Editing a minibinder against RNA-binding protein S4

The target was RNA-binding protein S4 from Actinomycetes, possibly a single domain of it.

Target sequence: MARLDSWLWAVRMYKTRSMATAAVRGGHVRVDDKLAKASQHVVTGQKVRLRKEQDEKLLEVVDPTLEKRVGAPLAQAAYIDRTPEKPPPINEMTGRVAVRDRGTGRPTKRDRRAIEKLRGRD

Starting minibinder: DDEELRREERKLRREVRRFFRETPDNREGREERRQVMKMYRQILSIIKLIRESPGGGEDSERLRRIFRILRAKFRAFLRRLREERRARRQ

Backbone model:
Amino acid sequence: MARLDSWLWAVRMYKTRSMATAAVRGGHVRVDDKLAKASQHVVTGQKVRLRKEQDEKLLEVVDPTLEKRVGAPLAQAAYIDRTPEKPPPINEMTGRVAVRDRGTGRPTKRDRRAIEKLRGRD
Amino acid sequence: DDEELRREERKLRREVRRFFRETPDNREGREERRQVMKMYRQILSIIKLIRESPGGGEDSERLRRIFRILRAKFRAFLRRLREERRARRQ
Repeated sequence: MARLDSWLWAVRMYKTRSMATAAVRGGHVRVDDKLAKASQHVVTGQKVRLRKEQDEKLLEVVDPTLEKRVGAPLAQAAYIDRTPEKPPPINEMTGRVAVRDRGTGRPTKRDRRAIEKLRGRD
Repeated sequence: DDEELRREERKLRREVRRFFRETPDNREGREERRQVMKMYRQILSIIKLIRESPGGGEDSERLRRIFRILRAKFRAFLRRLREERRARRQ
């Protein structure tokens, strides 16, 4: 079983092991609703909550044995993302207008053009 | 073992279809479908990775362990949702 900071780095939540350790030490990580220690070990089924600048993630541990960074597919396999869906801001470019009643909230030509403009932004 | 993976994939697909047919089209049901589909897609991606990594390397063994864990958690999740629905109806 990996240490919490090693595991967070391994599953690509932080770019470096030192950043993961700093996040835990700084009080940005909780395990099962308790403030985490960097040296604690992860166990399958634990709920790991991460607070980042503008984001919060809730992960359920699946594979607690990853100790070094792996590629994104394997990293994503090692946890279940339990983060609640965040409602989009009203004036965002996500096309919230289009999500009204399926039979009523159809995009107008104006709304469709806004959506197409968003798709053009790579 | 590849044939076993195909059998498991078909079984999981049937379980998801059944769950979606039984899930009400309301706010709670849409969230349940989202979570179920998310876990299902994750399991499918693991099956794909296992197929792309033939042989018995460390990654293949790890992926198969992950597959078993995810499958068990997925089925337990579906069971819990169904039990919660039965409790509400009774």

Every structure and binding outcome here was computed rather than measured.

Round 1 changed the binder's leucine 49 to glutamate and arginine 65 to lysine. Leu49 had rested on target Pro73, while Arg65 grazed target Asp63 and Thr65. Predicted binding was reduced. Glu49 still reached the proline, probably a poor partner for a charged group, and Lys65 made no lasting contact.

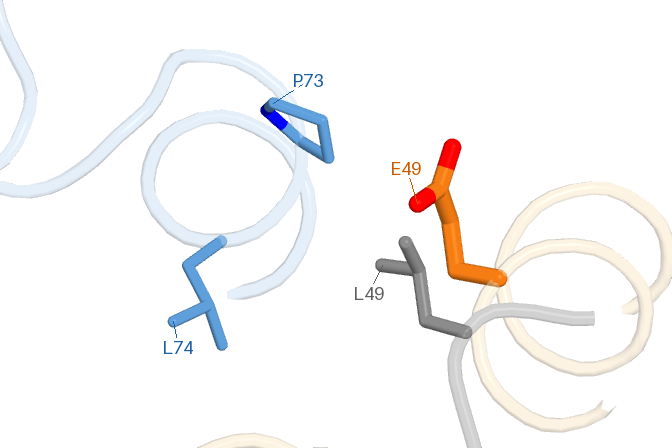
Leucine 49 to glutamate near target Pro73 and Leu74, with the old side chain gray, the new one orange and the target's residues blue. Dashes in these pictures mark polar contacts in a single prediction; the text goes by what most predictions agree on, which may be fewer bonds.

Round 2 tried isoleucine 66 to valine and phenylalanine 77 to tyrosine. Ile66 had packed against target Asp63 and Ala77, and Phe77 brushed target Arg82. The pair was computed to be unfavorable. Both kept their partners, so the cause was unclear, though the smaller valine may have filled its space less well.

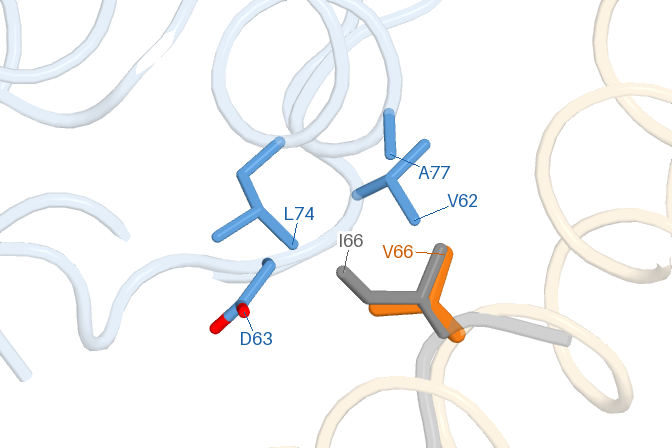
Isoleucine 66 to valine beside target Asp63 and Ala77.

In round 3, lysine 38 went to serine and leucine 70 to tyrosine. Lys38 had hydrogen-bonded to the backbone of target Asp81, and Leu70 lay against target Val62 and Ile80. Predicted binding was sharply reduced. No reliable complex emerged, leaving no contacts to explain why.

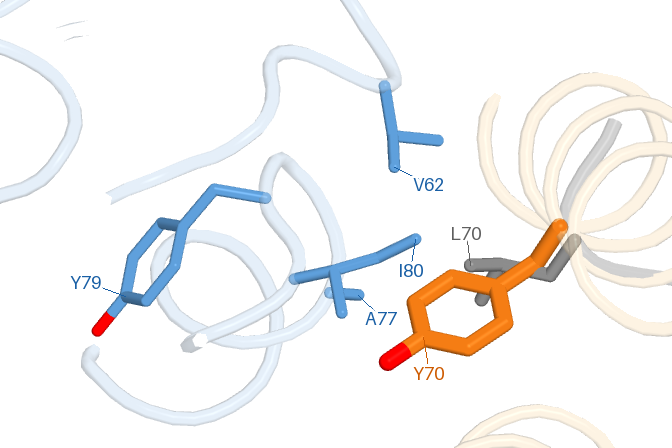
Leucine 70 to tyrosine near target Val62 and Ile80.

Round 4 paired arginine 65 to isoleucine with lysine 73 to glutamate. Arg65 was peripheral, whereas Lys73 formed a salt bridge with target Glu60. This variant was expected to be a much weaker binder. Glu73 put one negative charge beside another, a likely source of repulsion. Ile65 found no partner, the binder shifted, and its Arg62 left target Leu74.

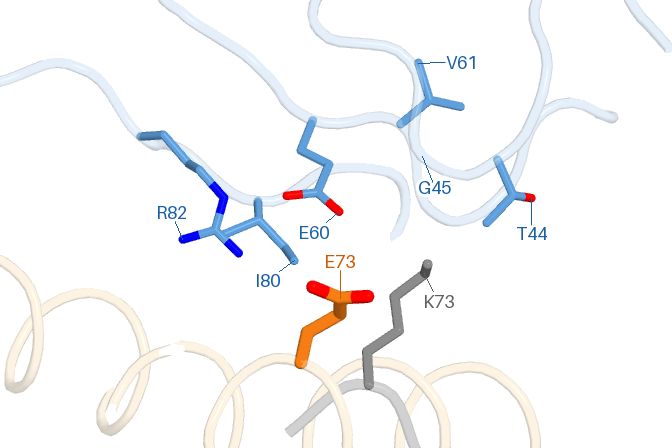
Lysine 73 to glutamate near target Glu60.

Round 5 changed glutamine 42 to glutamate and phenylalanine 77, at the edge of target Arg82, to leucine. Gln42 had hydrogen-bonded to the target backbone at Gln76 and Tyr79. The predicted effect was negative. Neither replacement held a contact, and the binder's Met39 slid off target Ile80. Glutamate lacks glutamine's hydrogen-bond donor, which may have mattered against backbone carbonyls.

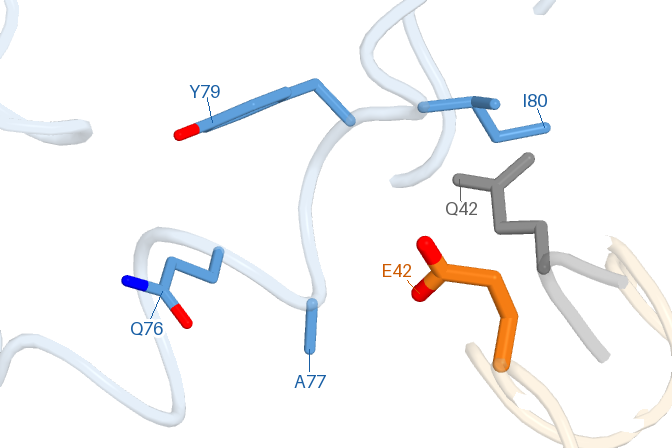
Glutamine 42 to glutamate near target Gln76 and Tyr79.

Round 6 took methionine 37, which had no steady partner, to arginine, and lysine 73, paired with target Glu60, to leucine. Predicted binding was improved, and both edits entered the working design. The binder repositioned, with Leu73 against target Thr44, Val62 and Ile80 and Arg37 unengaged. Covering that largely nonpolar patch was plausibly worth more than the salt bridge.

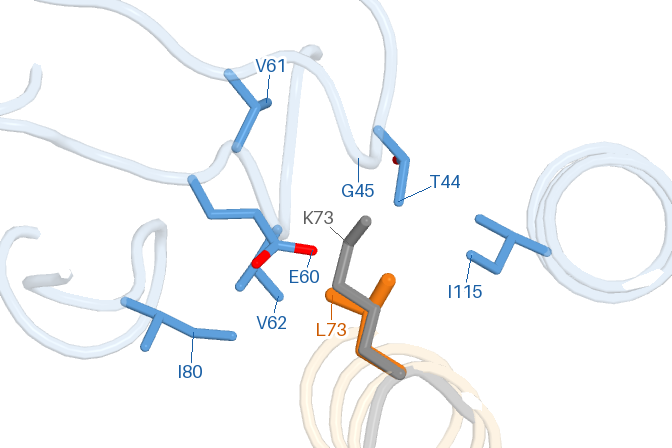
Lysine 73 to leucine among target Thr44, Val62 and Ile80, with the old binder laid onto the new pose.

Round 7 combined arginine 62 to lysine with isoleucine 69 to tyrosine. Arg62 had a salt bridge to target Asp63, a hydrogen bond to Thr65 and packing against Leu66 and Leu74, while Ile69 touched target Val62. The combination was computed to be highly unfavorable. No dependable pose was found, though crowding by the tyrosine ring was one possible cause.

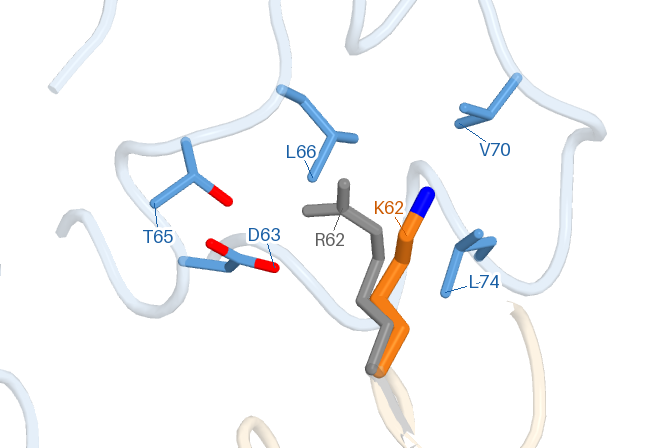
Arginine 62 to lysine near target Asp63, Thr65, Leu66 and Leu74, laid onto the earlier pose.

Round 8 brought glutamate 32 to valine, isoleucine 46 to arginine and arginine 80 to leucine. Glu32 had been free, Ile46 sat on target Ala77, and Arg80 lay near the like-charged target Lys47. The predicted effect was strongly negative. The complex could not be placed confidently, perhaps because a long, charged arginine fitted badly against the small alanine.

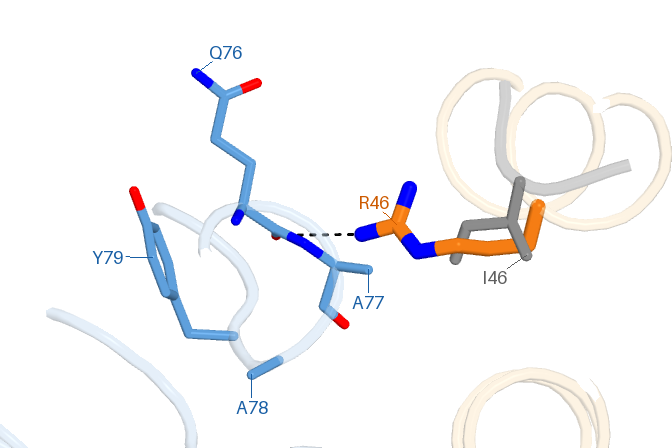
Isoleucine 46 to arginine near target Gln76 and Ala77.

Round 9 changed arginine 27 to asparagine, isoleucine 69 to threonine and leucine 70 to tyrosine. Arg27 had no regular contact, Ile69 met target Val62, and Leu70 met both Val62 and Ile80. The result was expected to be a stronger binder and became the working design. Partners at these positions stayed the same in a shifted pose, although the binder's Arg65 lost a salt bridge to target Asp63. Given round 3, Tyr70 seemed to depend on context, with the smaller Thr69 possibly making room.

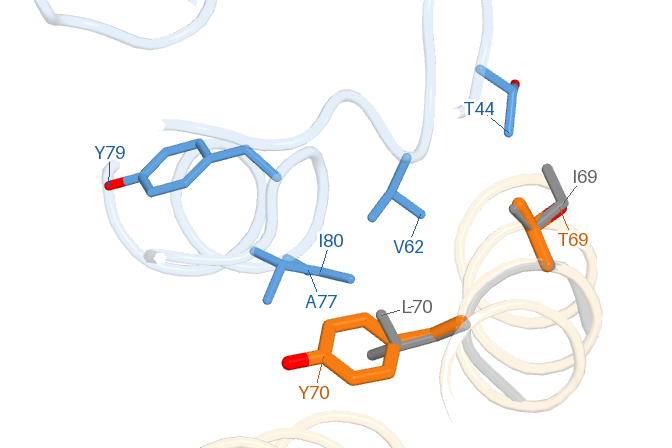
Leucine 70 to tyrosine and isoleucine 69 to threonine near target Val62 and Ile80, with the old binder laid onto the new pose.

Round 10 switched the unengaged arginine 30 to tyrosine and methionine 39, which lay on target Ile80 and Arg82, to histidine. Predicted binding was reduced. Tyr30 hydrogen-bonded to target Glu85, but His39 kept only Ile80. The binder moved, costing Lys38 a salt bridge to target Asp81 and bringing Glu31 near the like-charged target Glu85, which together may have outweighed the gain.

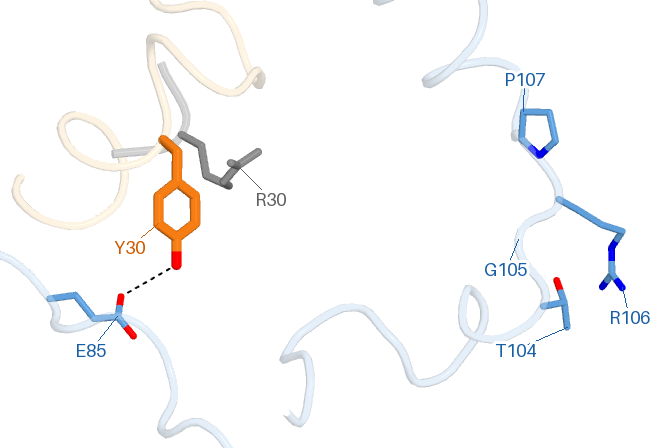
Arginine 30 to tyrosine near target Glu85.

Round 11 tested phenylalanine 20 to glutamate, arginine 30 to tyrosine and threonine 69 to histidine. Only Thr69 had held a contact, with target Val62. The set was computed to be very unfavorable, even though His69 added target Thr44 and the binder's Arg65 gained polar contacts. The contacts did not explain this, but a ring at 69 or a charge disturbing the binder's fold at 20 might have.

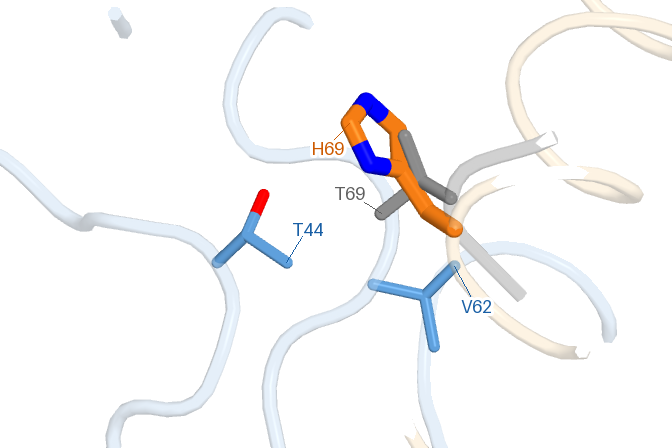
Threonine 69 to histidine beside target Thr44 and Val62.

Round 12 changed phenylalanine 20 to leucine, arginine 30 to serine and arginine 62 to valine. Of these, only Arg62 had engaged the target, at Asp63, Thr65, Leu66 and Leu74. Predicted binding was essentially unchanged, and the working design stayed. Val62 merely skimmed the two leucines, but the binder's Arg65 took over the bonds to target Asp63 and Thr65, probably compensating.

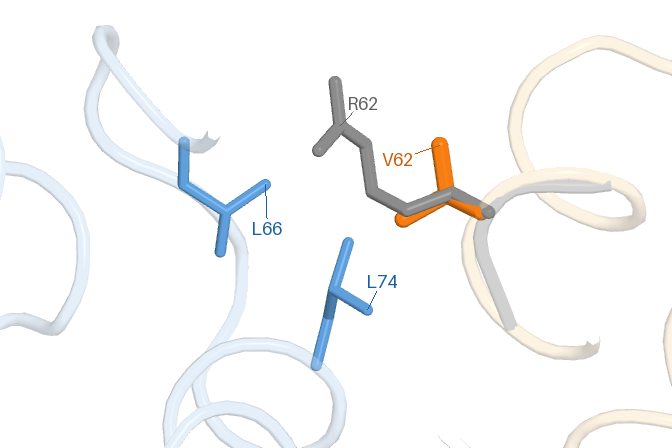
Arginine 62 to valine near target Leu66 and Leu74, with the old binder laid onto the new pose.

In round 13, asparagine 26 went to serine and lysine 38 to threonine. Asn26 sat in a loop without target contacts, while Lys38 held target Asp81 through a salt bridge and a backbone hydrogen bond. The predicted effect was about neutral, and neither edit was kept. The pose moved and neither new residue engaged the target, suggesting that Lys38's bonds were dispensable here.

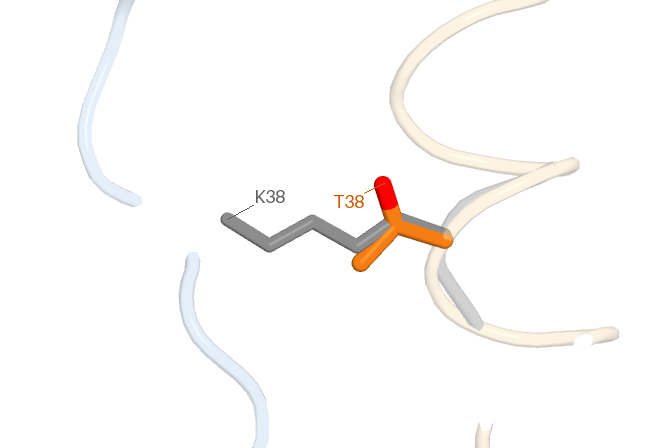
Lysine 38 to threonine, with the old binder laid onto the new pose and no target residue close enough to draw.

Round 14 took arginine 37 and leucine 73 each to tyrosine. Arg37 had just reached target Leu118, and Leu73 covered target Thr44, Val62 and Ile80. This design was expected to be a far weaker binder. It gave no trustworthy pose, possibly because tyrosine was too bulky for the leucine's site.

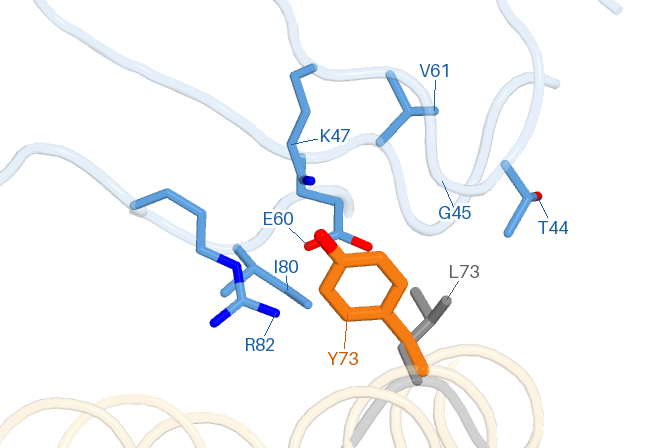
Leucine 73 to tyrosine near target Thr44, Glu60 and Ile80, laid onto the earlier pose.

Round 15 changed phenylalanine 20, which had no target partner, to tryptophan, and leucine 73, on that same patch, to proline. Predicted binding was greatly reduced. The binder's placement became uncertain, and proline probably distorted the helix carrying it.

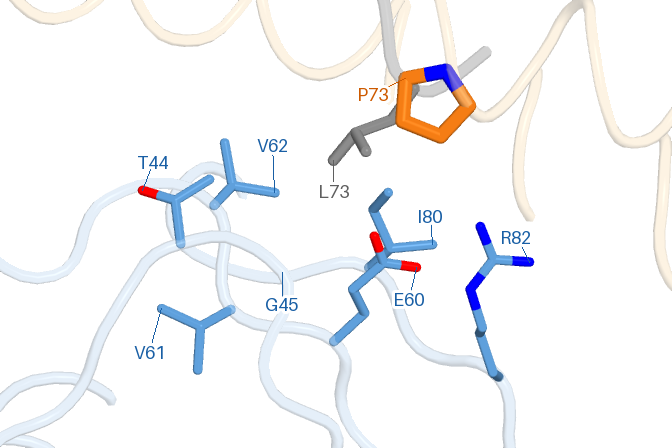
Leucine 73 to proline near target Val62 and Ile80.

Round 16 joined arginine 33 to valine with phenylalanine 77 to leucine. Arg33 had been free, and Phe77 by now packed against target Arg82. The predicted effect was heavily negative. Val33 reached target Ile115 and the binder's Tyr70 gained backbone hydrogen bonds, but its Leu77 and Met39 both lost target Arg82. The flat ring may have supported that arginine in a way leucine could not.

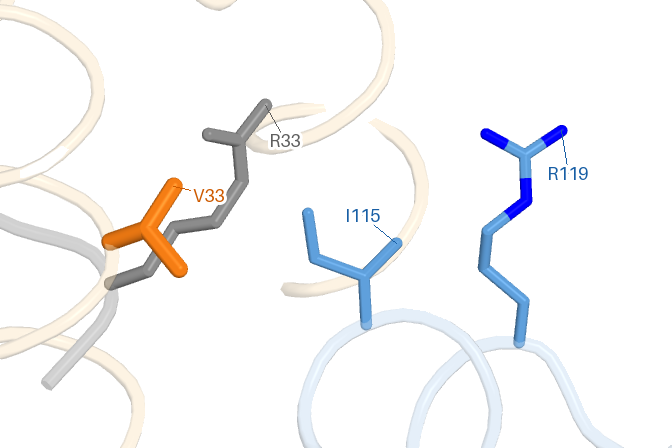
Arginine 33 to valine near target Ile115 and Arg119.

Round 17 changed leucine 49, on target Pro73, to methionine, and the unpartnered glutamate 52 to glutamine. The pair was computed to be favorable and joined the working design. Met49 stayed on the proline and Gln52 stayed free, but the binder shifted. Its Glu32 paired with target Arg102, its Leu73 reached target Ile115, and its Ala76 met target Asp111. This wider footprint probably outweighed Gln42's lost hydrogen bond to target Gln76.

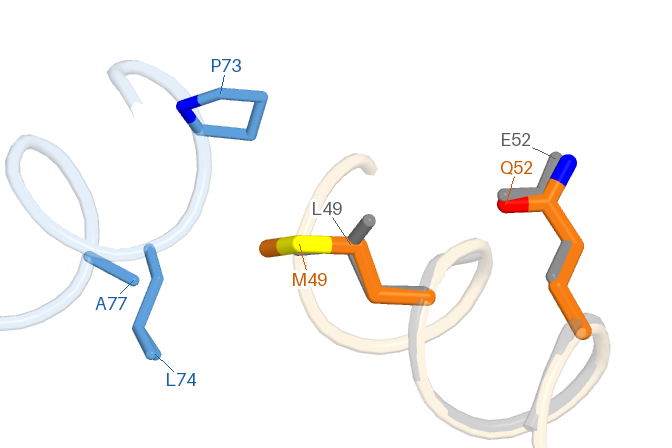
Leucine 49 to methionine and glutamate 52 to glutamine near target Pro73, with the old binder laid onto the new pose.

Round 18 tried glutamine 42 to phenylalanine and arginine 80 to leucine. Gln42 had leaned on target Gln76, and Arg80 now hydrogen-bonded to the target backbone at Gly103, Gly105 and Arg106. Predicted binding was drastically reduced. No credible pose remained. Leucine could not supply those hydrogen bonds, though the bulk of Phe42 may also have contributed.

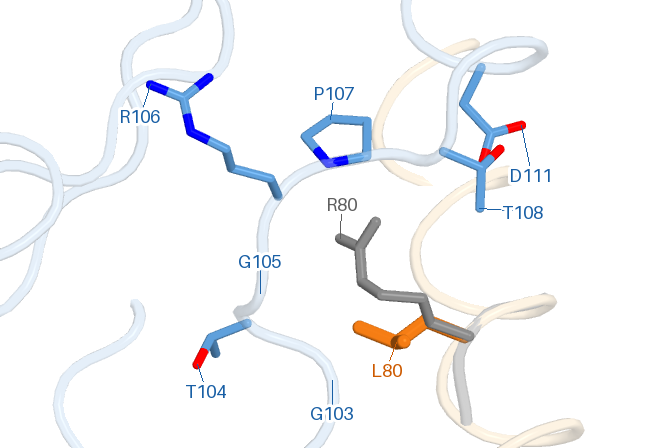
Arginine 80 to leucine near target Gly103, Gly105 and Arg106, laid onto the earlier pose.

Round 19 changed glutamate 31 to tryptophan, phenylalanine 77 to asparagine and leucine 81 to glutamine. Glu31 had sat near the like-charged target Glu85, Phe77 on target Arg82 and Gly103, and Leu81 on target Arg102. The variant was expected to be a weaker binder. Asn77 hydrogen-bonded to target Arg82, but Trp31 and Gln81 made no lasting contacts, and the binder's Glu32 and Glu84 lost their salt bridges to target Arg102. A looser hold on that loop was the likely cost.

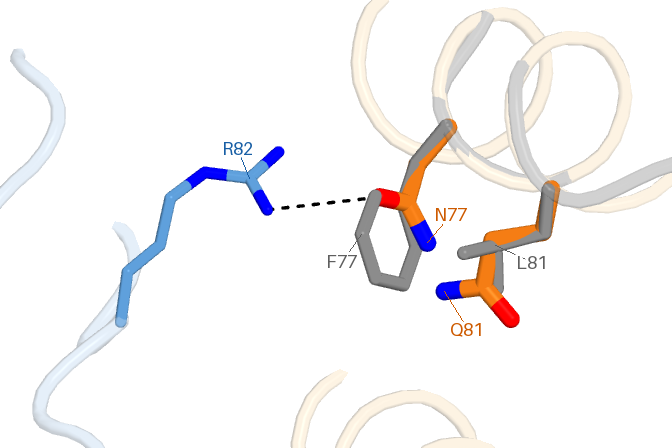
Phenylalanine 77 to asparagine and leucine 81 to glutamine near target Arg82, with the old binder laid onto the new pose.

The best design came from round 17. It carried Asn27, Arg37, Met49, Gln52, Thr69, Tyr70 and Leu73, and was expected to be a much stronger binder than the start, with a confidently modelled interface.

Final sequence: DDEELRREERKLRREVRRFFRETPDNNEGREERRQVRKMYRQILSIIKMIRQSPGGGEDSERLRRIFRTYRALFRAFLRRLREERRARRQ

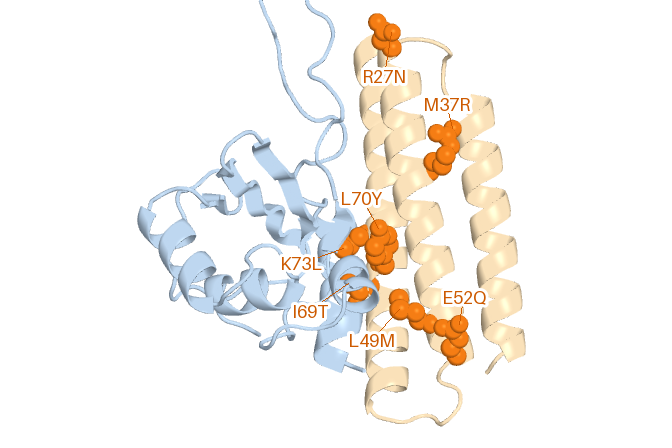
The whole final complex, with the target pale blue, the binder pale orange and side chains that differ from the start as orange spheres.

Since edits always came in groups, individual preferences remained inferences. The predictions favored a mostly nonpolar center on target Val62 and Ile80, covered by the binder's Leu73, Tyr70 and Met39 with a small Thr69 alongside. They also favored isoleucines at binder positions 46 and 66 against target Ala77, and methionine at 49 against target Pro73.

Around that center, they favored the binder's Gln42 beside target Gln76, Phe77 on target Arg82, and Arg80 donating hydrogen bonds to the target's Gly103 to Arg106 backbone. The binder's Glu32, Leu81 and Glu84 held target Arg102. One arginine, at binder position 62 or 65, seemed enough for target Asp63, and the binder's Lys38 appeared replaceable. The predictions argued against binders with rings at 69, charges at 46 or 49, glutamate, tyrosine or proline at 73, or replacements for Gln42, Phe77 or Arg80.